Researcher: The target is L-dopachrome isomerase from Meloidogyne, the root-knot nematodes; the chain used here may be one domain of it. Target sequence: MPILQVFTNIASKSIPSEFSKAAKIIANLTGKKEASVMVLVNAGNVGCFGGSTDPFIYAELQSIGGFTDPNKVTGEMTKLFTEHFGVPGSRVYMKLTGPDANQIACDGKLKG
The binder is a nanobody, numbered straight along its chain rather than by an antibody scheme. Starting sequence: EVQLVESGGGLVQAGGSLRLSCVASGITIKDLIMAWYRQPPGNERDWVATIYKEELRYADSVKGRFTVSRDNAKNTLYLQMNSLEPEDTATYYCWDANNDIWGQGTLVTVSS

Backbone model:
Amino acid sequence: MPILQVFTNIASKSIPSEFSKAAKIIANLTGKKEASVMVLVNAGNVGCFGGSTDPFIYAELQSIGGFTDPNKVTGEMTKLFTEHFGVPGSRVYMKLTGPDANQIACDGKLKG
Amino acid sequence: EVQLVESGGGLVQAGGSLRLSCVASGITIKDLIMAWYRQPPGNERDWVATIYKEELRYADSVKGRFTVSRDNAKNTLYLQMNSLEPEDTATYYCWDANNDIWGQGTLVTVSS
Repeated sequence: MPILQVFTNIASKSIPSEFSKAAKIIANLTGKKEASVMVLVNAGNVGCFGGSTDPFIYAELQSIGGFTDPNKVTGEMTKLFTEHFGVPGSRVYMKLTGPDANQIACDGKLKG
Repeated sequence: EVQLVESGGGLVQAGGSLRLSCVASGITIKDLIMAWYRQPPGNERDWVATIYKEELRYADSVKGRFTVSRDNAKNTLYLQMNSLEPEDTATYYCWDANNDIWGQGTLVTVSS
């Protein structure tokens, strides 16, 4: 199950209803089903980056087993964030993680 | 009171050029994340371009044809649109990402 968490100081009213496109892109990048993708956007946060309160995005993307091409993943995700939030790529930071299946559960059952 | 006022829209034939202006009052835009968006008739707003300091970003659909720039002395954001296509027909908006302020928009119609 891929999980994208987005944290930003951009206002929540600016979150596009069509952010479902992120789930399709993540499914393609991870080789997982779109129905297995979770996207959480936490907007309107108070924070700074590089000594500035200018808009920024911190995103975490996790997928069981990790990523075959992490550079492609970060490139495509940064492009998506620029398209949806209008932010420059220099203000987008991402963390990629590959948990073991025995660290992820759904319906009280481990995926591993 | 922060206001953004777009101008320069109009009717233009395919292959033509237009320059849009966005005059800001109540803020100084030189260090802000500023962006252009457009809303084609009957569609959602789409990101067009972002300028942040010396960083310029463009949507794939306009890359090589549009140029975003800023005149700090006039506190004005510009969008130079070249090689216009009928698909560029939209209401164009400027956006102050730092304050989440939108202009009223200026209509661009590209005829075949």
Where does it sit?

Modeller: On a patch built from loops and helix ends. The target's I10 and A11 lie beside K13 and S14; D54 and P55 form another loop; T82, E83 and F85 lead into the G86–R91 loop. In the nanobody, I33 (CDR1) packs on P55 and P88, Y52 and E55 (CDR2) reach D54 and the 88–91 stretch, and D100 (CDR3) pairs with K13. Framework residues Y37, W47 and D60 contact the G86 and T82/E83 side. All of this, structures and binding outcomes alike, is computed from models of the complex, not measured.

Researcher: Take CDR2 first. What does Y52V do? Y52 hydrogen-bonds to the target's D54 and packs on D54, P88 and R91.

Modeller: The mutant is predicted to bind far worse, so the parent sequence stays. The model gives no dependable placement, so new contacts can't be read. Valine is smaller, with neither an aromatic ring nor a hydroxyl, so it probably can't replace the tyrosine's packing and hydrogen bond together.

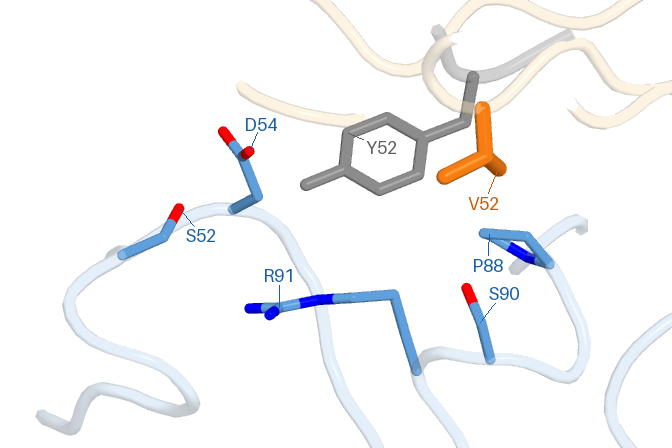
Y52V, with the old side chain in gray and the new one in orange, laid onto the parent pose beside the target's D54, P88 and R91 in blue. The close-ups each come from a single predicted structure, whose polar contacts are dashed; the text counts only contacts that most of the models share.

Researcher: Now CDR3, with D100N. D100 makes a salt bridge with the target's K13 and a hydrogen bond to S14.

Modeller: The calculation sees no real difference, and the parent sequence is kept. N100 still hydrogen-bonds to S14 but, being neutral, gives up the salt bridge. W95 of the binder now packs on the target's F85, which may offset that loss.

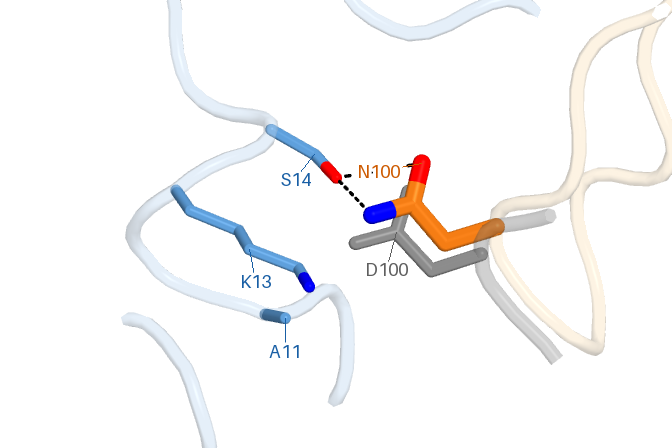
D100N near the target's A11, K13 and S14.

Researcher: What about I33V/E55T/L56I? I33 packs on P55 and P88. E55 packs on P88 and S90 and hydrogen-bonds to S90 and to the backbone of G89 and S90. L56 has no steady contact.

Modeller: This triple mutant ranks far lower, so the parent sequence is unchanged. No reliable pose emerges. Both I33V and E55T shorten side chains that touch the target, which could weaken the interface, but the three mutations come together and none can be singled out.

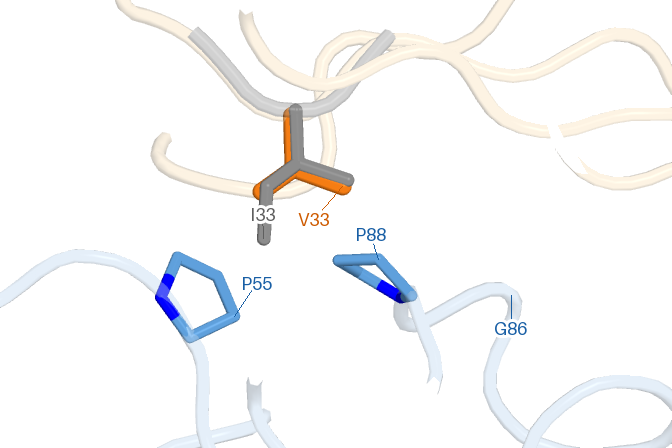
I33V, laid onto the parent pose, beside the target's P55, G86 and P88.

Researcher: Back to position 100, keeping the acid but lengthening it: D100E. The aspartate still has K13 and S14 as partners.

Modeller: The modelled interaction gets stronger, and D100E is carried forward. E100 drops the K13 and S14 contacts, packs on the target's I10 and A11, and hydrogen-bonds to the backbone of A11. The extra length probably lets it reach that neighbouring loop.

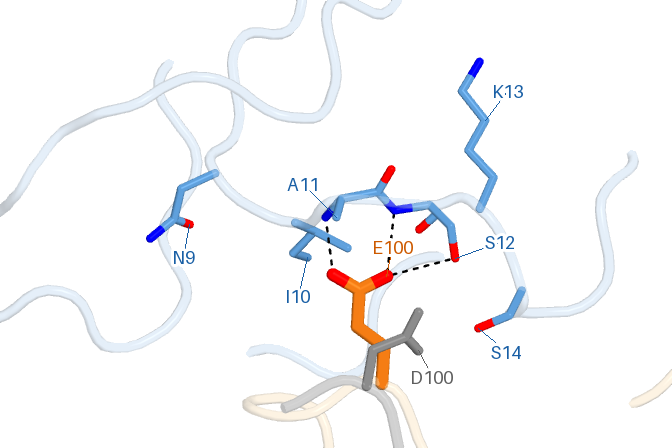
D100E near the target's I10, A11, K13 and S14.

Researcher: On that new parent sequence, try A97V, also in CDR3. A97 only grazes the target's P55.

Modeller: This mutation is favored by the calculation and joins the parent sequence. V97 packs on both P55 and G86, as a larger nonpolar side chain plausibly would. Elsewhere, Y37 gains a hydrogen bond to the backbone of E83, and the binder's E44 is no longer close to the like-charged E18.

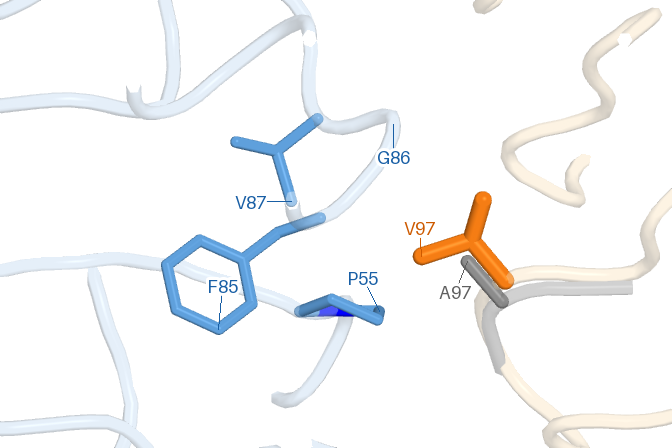
A97V near the target's P55, F85, G86 and V87.

Researcher: Y52 again, this time Y52P. The tyrosine still contacts D54, P88 and R91.

Modeller: Binding is predicted to be severely impaired, and the parent sequence stands. Again there is no pose worth reading. Proline, like valine, lacks the aromatic ring and the hydroxyl, so the same loss is the likely reason.

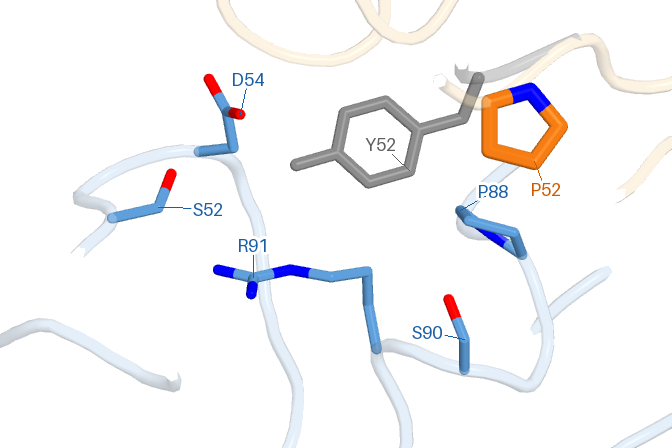
Y52P, laid onto the parent pose, near the target's D54, P88 and R91.

Researcher: Next, E54T/L56I/R57E, all in CDR2. E54 and L56 have no steady contact; R57 packs on the target's P88.

Modeller: The triple mutant ranks higher and becomes the parent sequence. T54 and I56 still touch nothing steadily. E57 keeps the packing on P88 and adds a hydrogen bond to the backbone of G89. That makes R57E a plausible contributor, but the mutations aren't tested separately.

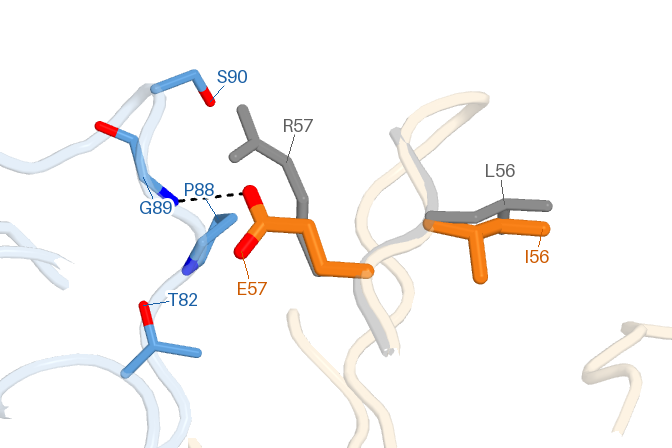
R57E and L56I near the target's T82, P88, G89 and S90.

Researcher: In this updated background, what happens with E100D? E100 now packs on A11 and hydrogen-bonds to its backbone and to S14.

Modeller: The mutant comes out level with the parent sequence, which is kept. D100 holds only the S14 hydrogen bond, as a shorter side chain might, while W95 again packs on F85. So the benefit of glutamate over aspartate seen earlier doesn't clearly persist here.

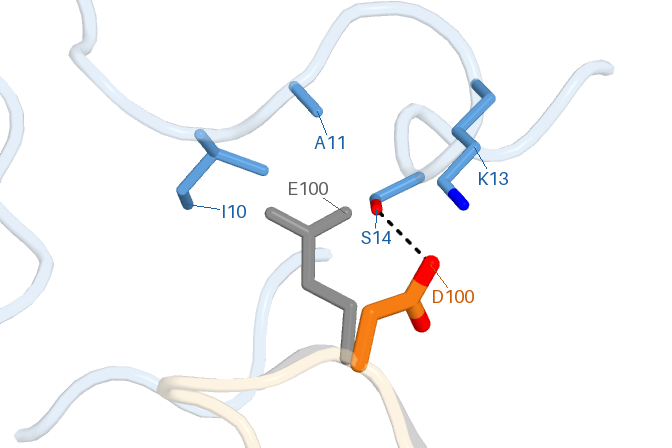
E100D near the target's I10, A11, K13 and S14.

Researcher: Consider D31N/E55Q/E57Q, three acids made neutral. D31, in CDR1, lies at the edge of D54. E55 hydrogen-bonds to S90 and its backbone; E57 packs on P88 and hydrogen-bonds to the backbone of G89.

Modeller: The calculation strongly disfavors it, so the parent sequence remains. The model finds no convincing arrangement. Losing negative charge may matter, but nothing here shows which of the three positions is responsible.

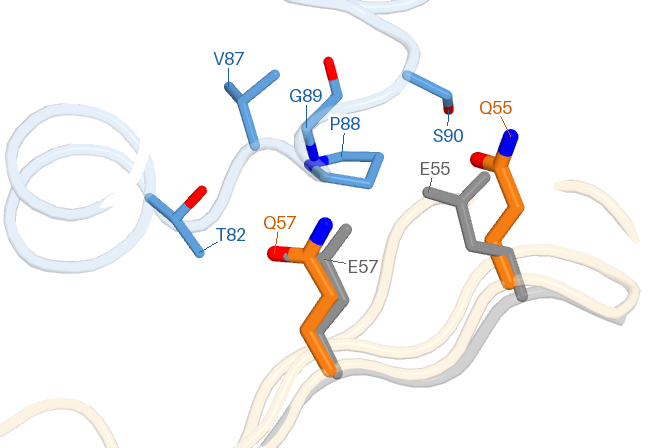
E57Q and E55Q, laid onto the parent pose, near the target's P88, G89 and S90.

Researcher: What if V97 becomes charged, as V97E? The valine packs on P55 and G86.

Modeller: The modelled interaction gets much weaker, and V97 stays in the parent sequence. No trustworthy pose is left to inspect. A charged side chain is probably a poor fit where the valine makes nonpolar contacts.

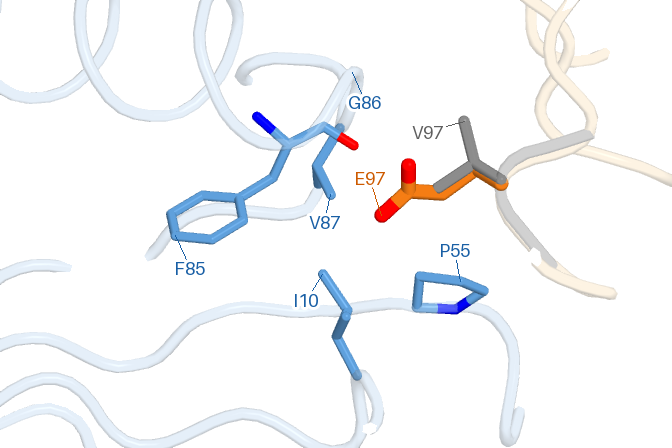
V97E, laid onto the parent pose, near the target's P55, F85, G86 and V87.

Researcher: And the next residue, N98E? N98 hydrogen-bonds to the target's D54 and packs on P55.

Modeller: It is predicted to bind worse, and the parent sequence is retained. E98 still packs on P55, and T50 picks up packing on G86, but the hydrogen bond to D54 is replaced by two negative charges close together. Their repulsion is the likely cost.

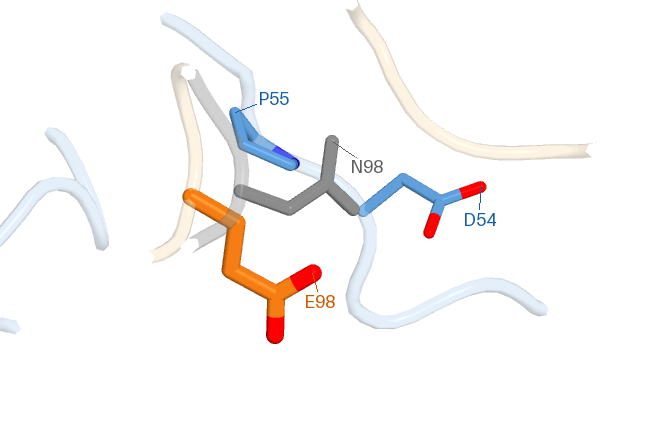
N98E near the target's D54 and P55.

Researcher: Y52K puts a positive charge in place of the tyrosine that touches D54, P88 and R91. How does that fare?

Modeller: It ranks far lower, so the parent sequence holds. The nanobody settles in a different pose, where K52 packs on and forms a salt bridge with the target's E83. That new pairing apparently doesn't make up for the tyrosine's lost contacts.

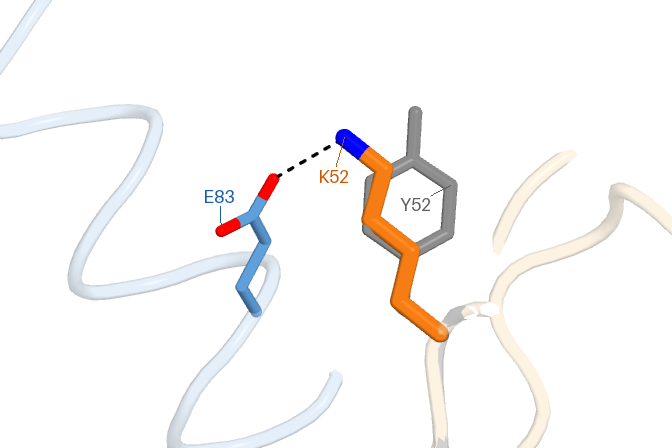
Y52K near the target's E83, with the old binder laid onto the new pose.

Researcher: Another triple: D31E/E57D/E100R. D31 sits at the edge of D54, E57 contacts P88 and the backbone of G89, and E100 contacts A11 and S14.

Modeller: Binding is predicted to be impaired, though not drastically, and the parent sequence is kept. E31 stays marginal. D57 keeps the G89 hydrogen bond without the P88 packing, and E55 gains one to the same backbone. R100 only skims I10, A11 and S14. Its reversed charge, near K13, may hurt, but the mutations are not separated.

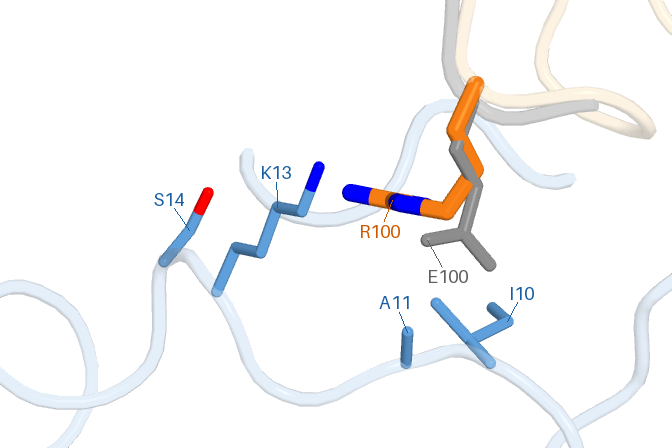
E100R near the target's I10, A11, K13 and S14.

Researcher: What does T50Q do? T50, in CDR2, hydrogen-bonds to the backbone of G86 and packs on P88.

Modeller: The mutant is predicted to bind far worse, leaving the parent sequence as it is. The pose is too uncertain to give contacts. Glutamine is also polar, so its greater size is the likelier problem.

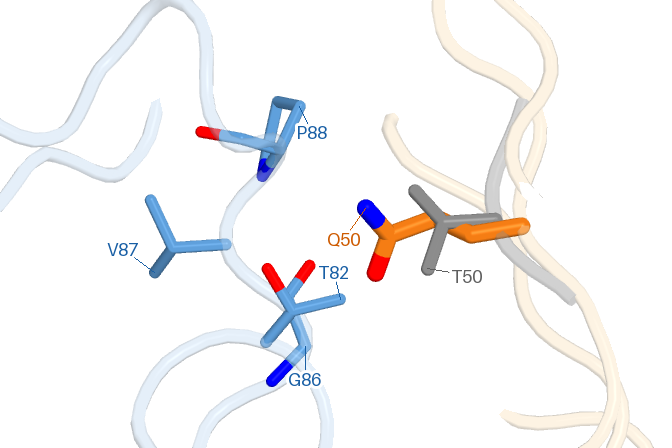
T50Q near the target's T82, G86, V87 and P88.

Researcher: V97N is polar but uncharged. Does it suit the spot where V97 packs on P55 and G86?

Modeller: The calculation disfavors it heavily, and the valine is kept. N97 still packs on P55 and even hydrogen-bonds to the backbone of F85 and G86, but the packing on G86 goes, as does Y37's hydrogen bond to the backbone of E83. A polar side chain probably suits this spot poorly, even with hydrogen bonds available.

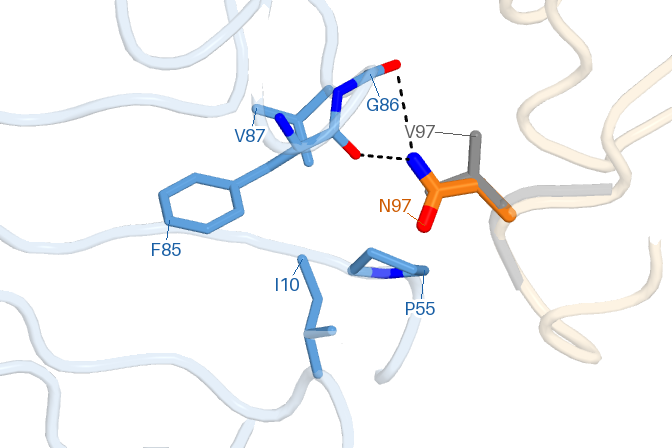
V97N near the target's P55, F85, G86 and V87.

Researcher: I33L alone is a subtle change. I33 packs on P55 and P88.

Modeller: The mutant ranks lower, and I33 stays in the parent sequence. L33 packs on P55, P88 and also V87, and T50 gains packing on G86, while V97 loses its own. The contacts don't settle why; the two side chains match in size and polarity, so perhaps their different shape disturbs the neighbours.

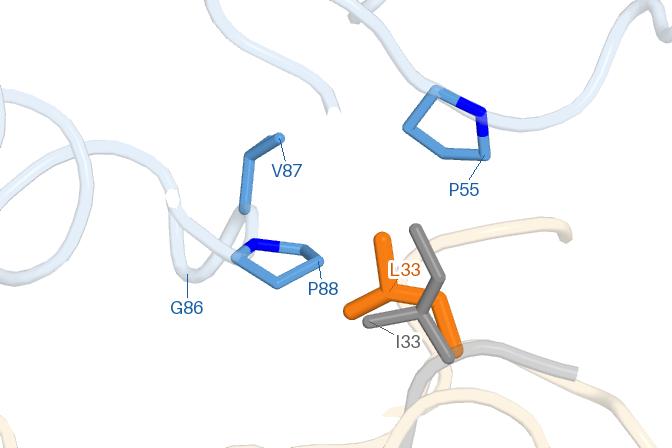
I33L near the target's P55, G86, V87 and P88.

Researcher: Then I33R/Y52H/E55T. These replace the P55/P88 packing, the tyrosine's contacts with D54, P88 and R91, and the glutamate's hydrogen bonds to S90.

Modeller: The modelled interaction gets much weaker, so the parent sequence stays. The pose changes: R33 packs on the target's T82 and E83, while H52 and T55 touch nothing steadily. The original contacts of all three are lost, and the blame can't be divided among them.

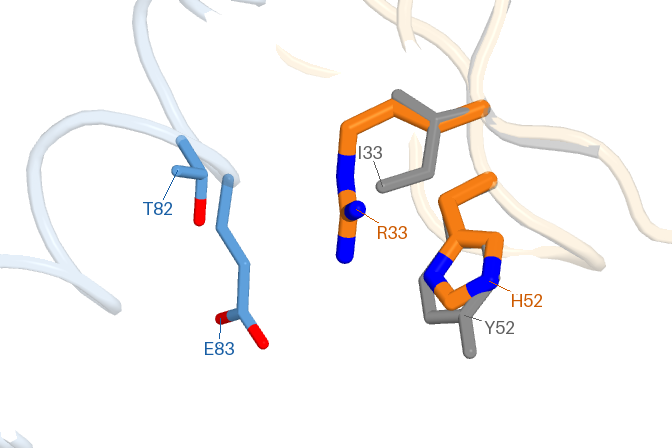
I33R and Y52H near the target's T82 and E83, with the old binder laid onto the new pose.

Researcher: What about T50R, given the threonine's contacts with G86 and P88?

Modeller: It is predicted to impair binding badly, and the parent sequence is kept. R50 hydrogen-bonds to the backbone of T82 and packs on G86, V87 and P88, and E44 gains a salt bridge with K21. But Y37 loses its hydrogen bond to the backbone of G86, W47 its packing on T82, and E57 its packing on P88. The large side chain likely displaces its neighbours.

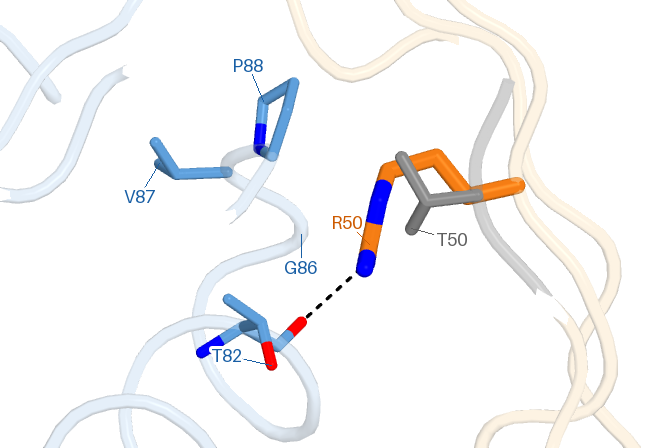
T50R near the target's T82, G86, V87 and P88.

Researcher: So which sequence comes out on top?

Modeller: The parent sequence carrying D100E, A97V and E54T/L56I/R57E, which is predicted to bind far better than the starting nanobody: EVQLVESGGGLVQAGGSLRLSCVASGITIKDLIMAWYRQPPGNERDWVATIYKTEIEYADSVKGRFTVSRDNAKNTLYLQMNSLEPEDTATYYCWDVNNEIWGQGTLVTVSS

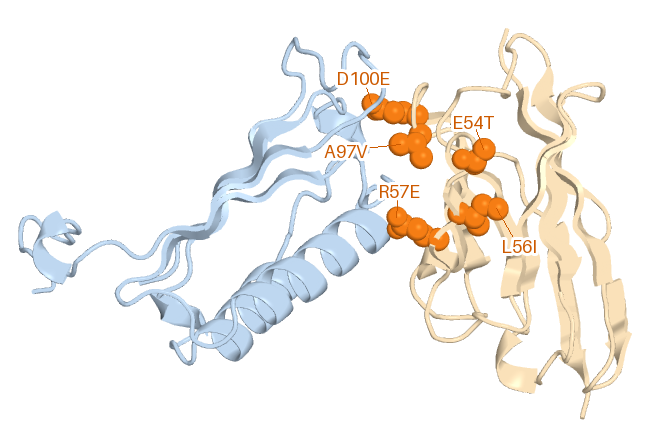
The whole complex, with the target in pale blue, the nanobody in pale orange and the side chains that differ from the start as orange spheres.

Researcher: What does this target want from a binder?

Modeller: The predictions favor a tyrosine at 52, touching D54, P88 and R91; valine, proline and lysine all fare far worse there. They favor a compact threonine at 50, against G86 and P88, over the longer glutamine or arginine. Position 97 wants a small nonpolar side chain facing P55 and G86: valine beats alanine, while asparagine and glutamate do badly. Isoleucine at 33 is preferred to leucine, and N98 to an acid that would crowd D54.

Researcher: And where is the advice softer?

Modeller: At 100, glutamate improves on aspartate in one background but merely equals it in another, and asparagine matches aspartate, so the K13 salt bridge seems dispensable. Arginine there appears only in a weaker triple. Glutamates at 55 and 57 make sensible contacts with the G89/S90 loop and P88, but their replacements are tested only in combination. The predictions favor keeping both, and avoiding bulk at 50, polarity at 97 and added negative charge beside D54. Whether any of these nanobodies really binds remains unknown.